# Computational redesign of a minibinder against a DUF7221 family queuine tRNA-ribosyltransferase-like protein

The target was a DUF7221 family queuine tRNA-ribosyltransferase-like protein from *Streptomyces*.

Target sequence: MRFYLTTHKKHWLRETAVPLFLKSEHLAGAVKRLRAIGRYAVDSGGFSELQRHGRWTRTPRQYVEDLRRIWEHVGPYDWAAGQDWMCEDLIIHGGTAGPLTFVGTHLSVAEHHRRTVHNFLELRSMAPELRIIPTLQG

Starting minibinder, the first parent: SLEDLFKFNTPAEVRRVAREFKRWLRRMLGIEAKEMTPRRMKNGTVLIRFRHKGRWRKYLLRRVEDVAIVTLV

Both the structures and the verdicts on binding below came from computation; nothing was measured in the laboratory.

## The N-terminus, helix 2 and strand 4

Step 1 combined three changes in the binder: S to I at position 1, L to F at position 2 and Y to W at position 59. Together they were predicted to impair binding severely, and the parent was kept. In the parent, L2 on helix 1 lay against target M1, S1 made only slight contact with it, and Y59 on strand 3 had no lasting contact. The new complex could not be modelled with confidence, so its contacts explain nothing, and the three changes cannot be separated.

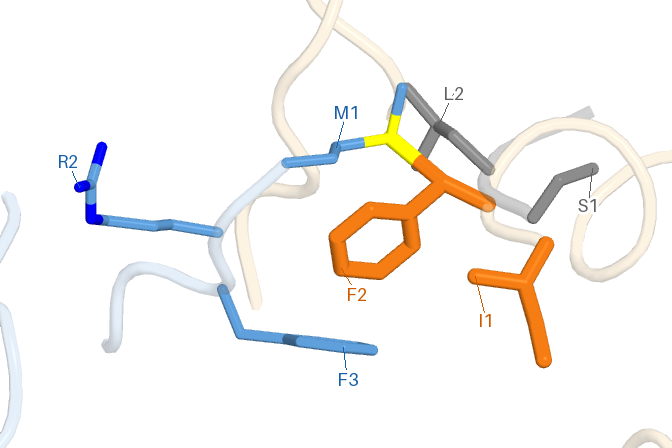
Close-up of L2F and S1I near target M1, R2 and F3, with the old side chains in gray, the new ones in orange and the target's residues in blue. The close-ups each come from a single predicted structure, whose polar contacts are dashed; the discussion ignores those that don't recur across predictions.

Step 2 changed M to L at position 28, N to G at position 43 and I to V at position 69. Predicted affinity decreased greatly, and the parent stayed in place. Before the changes, M28 on helix 2 packed against target V18, N43 brushed G138, and I69 on strand 4 sat against Y4, F21 and W79. Again no reliable placement emerged, leaving the cause open among the three.

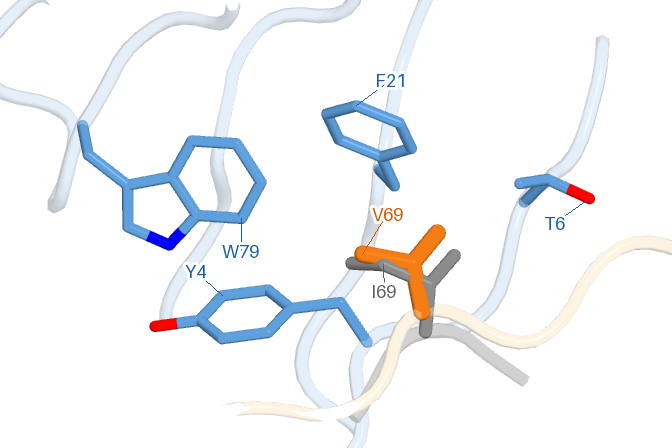
Close-up of I69V with target Y4, T6, F21 and W79.

## Strand 4 and its neighbor, helix 1

Step 3 made one change, A to L at position 68, in the middle of strand 4. Computed binding went up by a large margin, and this design became the parent. A68 had paired through its backbone with target R2 and Y4 while its small side chain touched F3. L68 kept that pairing and reached M1 as well as F3. Elsewhere, binder L2 and F6 now met target L136, although L5 lost its contacts with M1 and F3. The larger nonpolar side chain probably helped by covering more of the target's nonpolar surface.

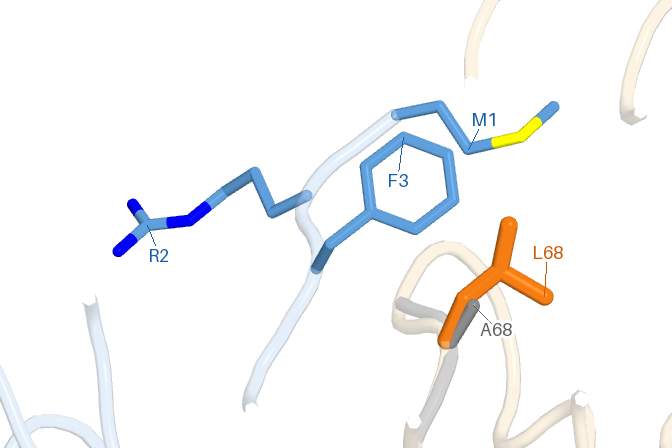
Close-up of A68L with target M1, R2 and F3.

Step 4 changed F to N at position 6 on helix 1. The result was expected to be a stronger binder, and it was carried forward. F6 had rested against target P134, T135 and L136. N6 gave up that packing for a hydrogen bond from its side chain to the backbone of L136. A polar side chain may suit this loop because it can bond to exposed backbone, which phenylalanine cannot do.

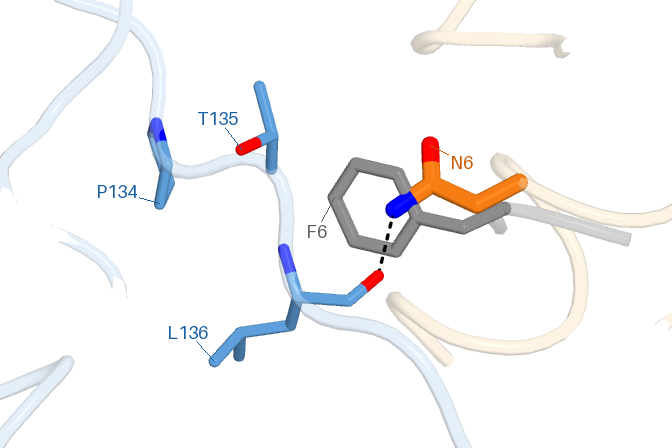
Close-up of F6N with target P134, T135 and L136.

Step 5 replaced V with S at position 67, where strand 4 begins. This was predicted to improve binding, and the new design became the parent. V67 had packed against target Y4 and W79; S67 stayed against both and added a hydrogen bond to W79. Binder V64 also regained contact with W79. The likeliest reason is that serine's hydroxyl offered a polar interaction without costing the existing contacts.

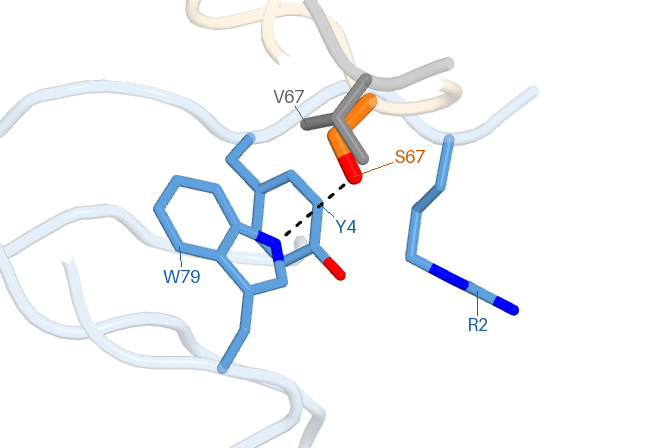
Close-up of V67S with target R2, Y4 and W79.

## Helix 2 and the turn into strand 4

Step 6 changed E to L at position 20 on helix 2. Predicted affinity was essentially unchanged, so the parent was retained. Both E20 and L20 packed against target F3, while binder V17, nearby on the same helix, lost its contact with M1. The shared contact with F3 may be why exchanging a charged side chain for a nonpolar one mattered so little.

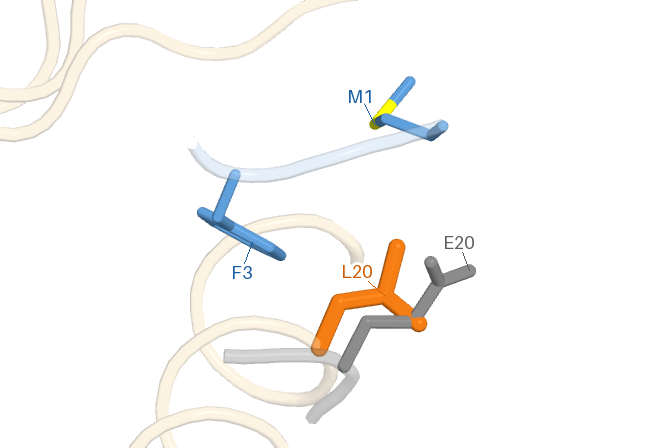
Close-up of E20L with target M1 and F3.

Step 7 changed D to V at position 66, in the turn leading into strand 4. The change was predicted to be damaging and was not adopted. D66 had paired backbone to backbone with target R2. V66 lost that pairing and only grazed M1 and R2, though binder V17 gained contact with F3. The missing backbone bonding is a plausible cause of the decline.

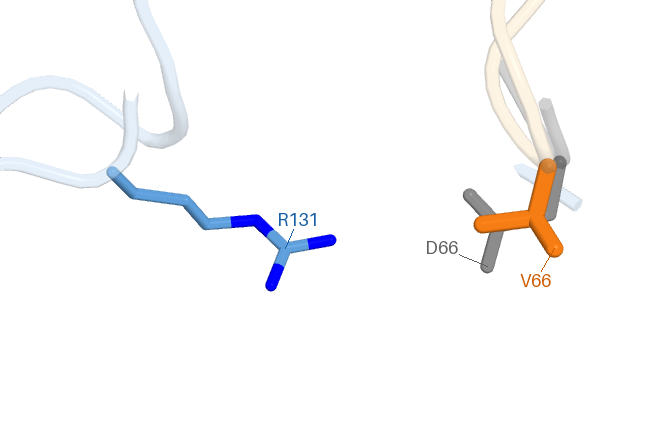
Close-up of D66V with target R131.

## Along strand 4

Step 8 altered three neighbors at once: L to M at position 68, I to F at position 69 and V to L at position 70. The combination was expected to be a weaker binder, and the parent was kept. In the parent, L68 faced target M1 and F3, I69 faced Y4, F21 and W79, and V70 packed against F3, Y4 and L5 while its backbone paired with Y4 and T6. In the new model the binder shifted: F69 took over the contacts of L68, and L70 took over those of I69. S67 also lost its hydrogen bond to W79. The larger side chain at 69 may have fitted its old site poorly, but the changes were not tested apart.

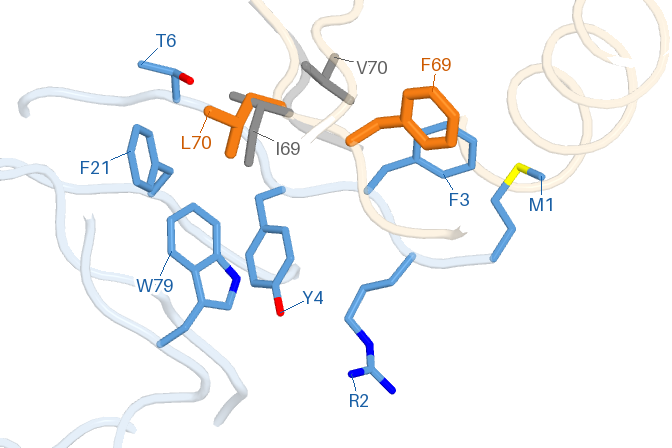
Close-up of V70L and I69F, with the old binder laid onto the new pose, beside target M1, R2, F3, Y4, T6, F21 and W79.

Step 9 changed I to E at position 69 alone. Computed binding went down sharply, and the change was dropped. I69 had packed against target Y4, F21 and W79, whereas E69 kept only F21. A negative charge is probably a poor match for this largely aromatic surface, where isoleucine could bury its nonpolar side chain.

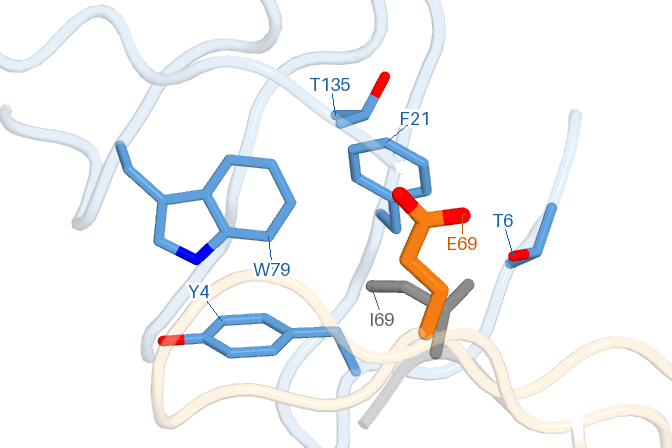
Close-up of I69E with target Y4, T6, F21, W79 and T135.

## Helix 2, helix 1 and the center of strand 4

Step 10 changed V to L at position 17 on helix 2. It was predicted to be tolerated, with no clear gain, and the parent remained. V17 had touched target M1; L17 packed against F3 instead, and binder L61 joined it there. One nonpolar contact seems to have stood in for another.

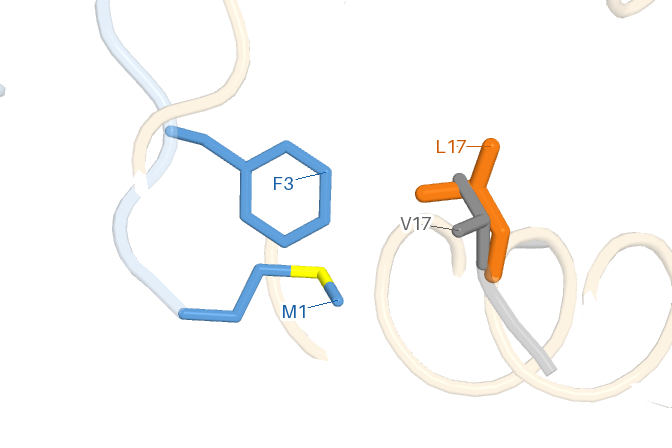
Close-up of V17L with target M1 and F3.

Step 11 changed K to E at position 7, just past helix 1. Modelled binding held level, and the parent was not replaced. K7 had packed against target Q137, while E7 made only a light contact with G138. Reversing the charge made little difference, perhaps because neither side chain formed a charged pair with the target.

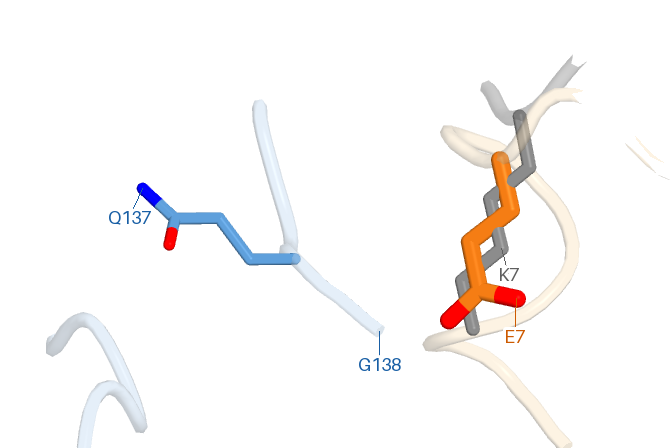
Close-up of K7E with target Q137 and G138.

Step 12 combined E to D at position 3, N to R at position 9 and L to A at position 68, the last restoring the starting residue there. Together they were predicted to be advantageous, and this design became the parent. E3 had packed against target Q137, but D3 merely skimmed G138; position 9 had no lasting contact before or after. A68 kept the backbone pairing with R2 and Y4 and the contact with F3, but lost M1. Binder N6 gained a hydrogen bond to the backbone of P134, F8 reached M1 and V17 reached F3, while S67 lost its contacts with W79. The gain cannot be assigned to any one change.

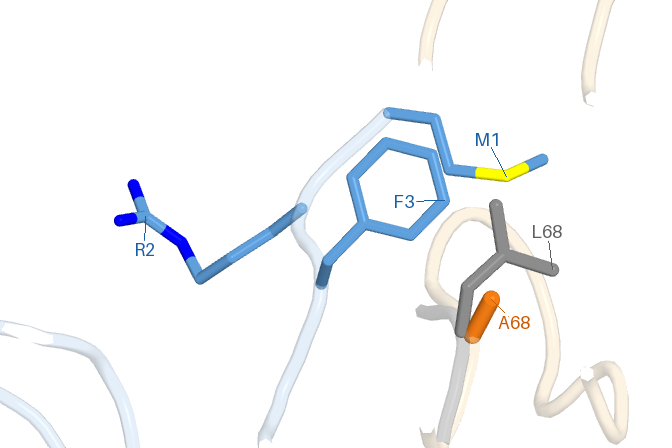
Close-up of L68A with target M1, R2 and F3.

## The outer positions of helix 2

Step 13 changed E to W at position 20. Predicted binding showed no meaningful difference, and the parent stayed. In this parent, the E20 side chain hydrogen-bonded to the backbone of target M1 and packed against F3. W20 kept only the F3 contact, which an aromatic ring may have preserved well enough to offset the lost bond.

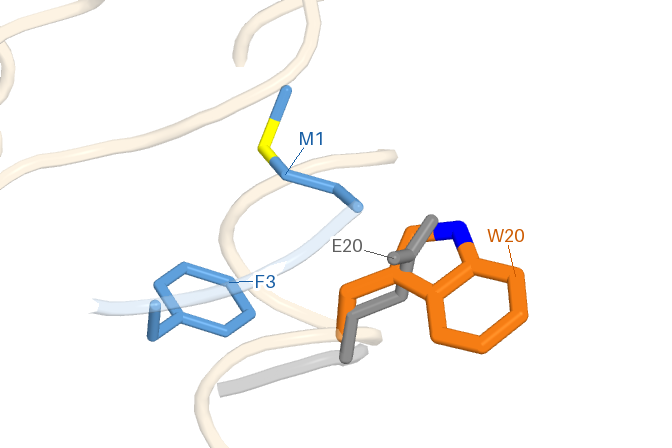
Close-up of E20W with target M1 and F3.

Step 14 tried L in place of E at position 20, now in the newer parent. It too was expected to bind about equally well, and it was not carried forward. As with tryptophan, the hydrogen bond to M1 disappeared and packing against F3 remained. Nonpolar contact with F3 again appeared sufficient.

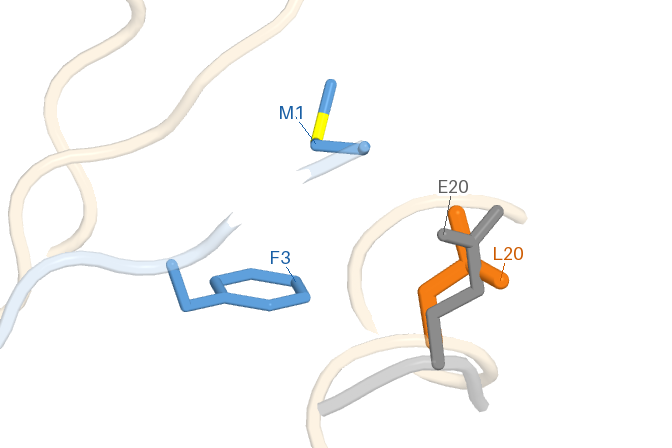
Close-up of E20L with target M1 and F3.

Step 15 changed R to K at position 16. The computed affinity barely moved, leaving the parent as it was. Neither residue made a lasting contact with the target, and both carry a positive charge, so a neutral result is unsurprising.

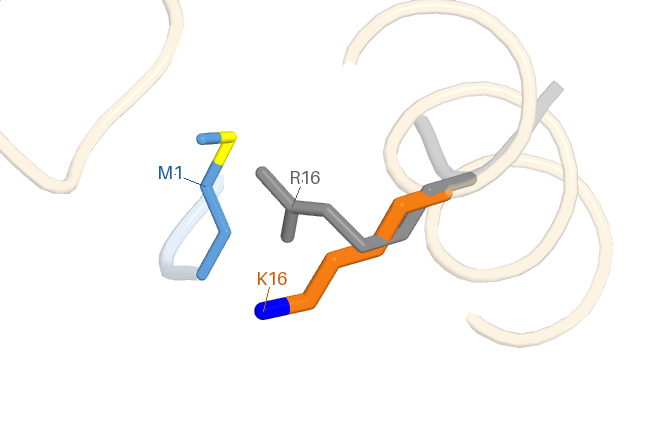
Close-up of R16K with target M1.

## Helix 1 and strand 3

Step 16 combined L to A at position 2, M to L at position 28 and V to A at position 64. The set was predicted to be tolerated, and the parent was kept. L2 had packed against target P134, but A2 only grazed L136. L28 held the V18 contact of M28. On strand 3, A64 kept W79 but lost the I133 and T135 contacts of V64. Meanwhile S67 regained its hydrogen bond and packing with W79, which may have offset the losses.

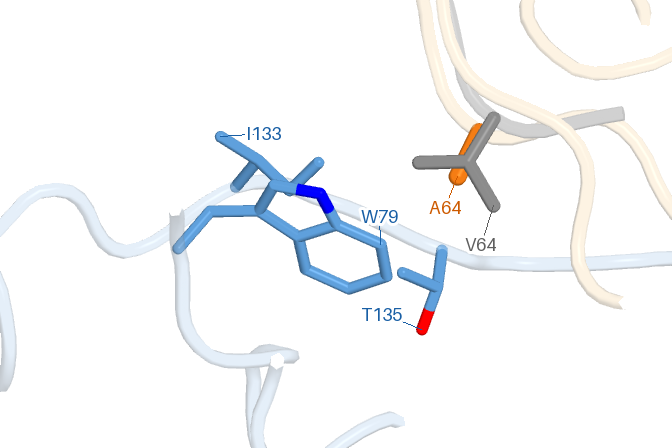
Close-up of V64A with target W79, I133 and T135.

Step 17 changed L to V at position 2. Predicted affinity stayed about the same, and the parent was again retained. Both side chains packed against target P134, consistent with a site that accepts either nonpolar residue.

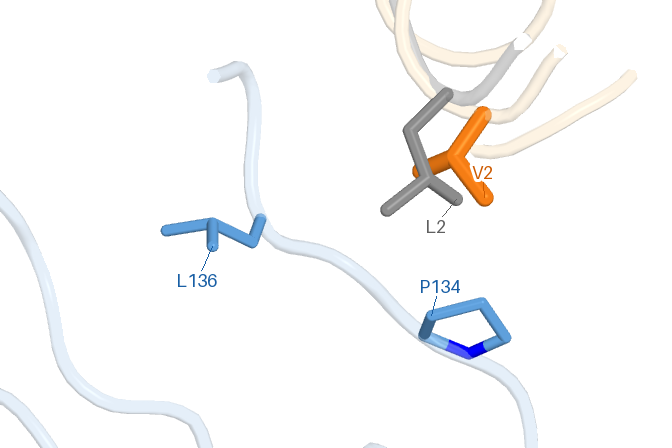
Close-up of L2V with target P134 and L136.

## The final design

The best design overall was the one from step 12, expected to be a far stronger binder than the starting one. It differed from the start by E3D, F6N, N9R and V67S.

Final design: SLDDLNKFRTPAEVRRVAREFKRWLRRMLGIEAKEMTPRRMKNGTVLIRFRHKGRWRKYLLRRVEDSAIVTLV

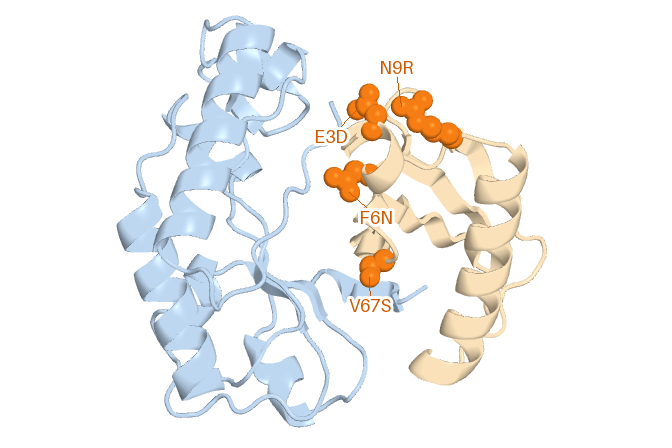
The whole final complex, with the target in pale blue, the binder in pale orange and the side chains that differ from the start as orange spheres.

## What this target wants from a binder

The predictions favor a binder whose strand 4 pairs with the target's edge at R2, Y4 and T6, through the backbones of A68 and V70. Position 69 should be nonpolar to meet F21 and W79; glutamate there was strongly disfavored. Valine and phenylalanine at 69 appeared only in unsuccessful combinations, so their own effects are unknown. Position 68 accepted leucine or alanine in different settings, with no single best size established. Serine was favored over valine at 67, although its bond to W79 was absent from the final model. D66 is better kept than replaced by valine.

On helix 1, asparagine at 6 was favored over phenylalanine, bonding to the backbone of the P134 to L136 loop. Position 2 tolerated valine. On helix 2, contact with F3 matters more than the exact residue: position 20 accepted glutamate, leucine or tryptophan, and position 17 valine or leucine. The predictions therefore advise against charge at 69 and against changing several strand 4 residues together, which coincided with a shifted pose.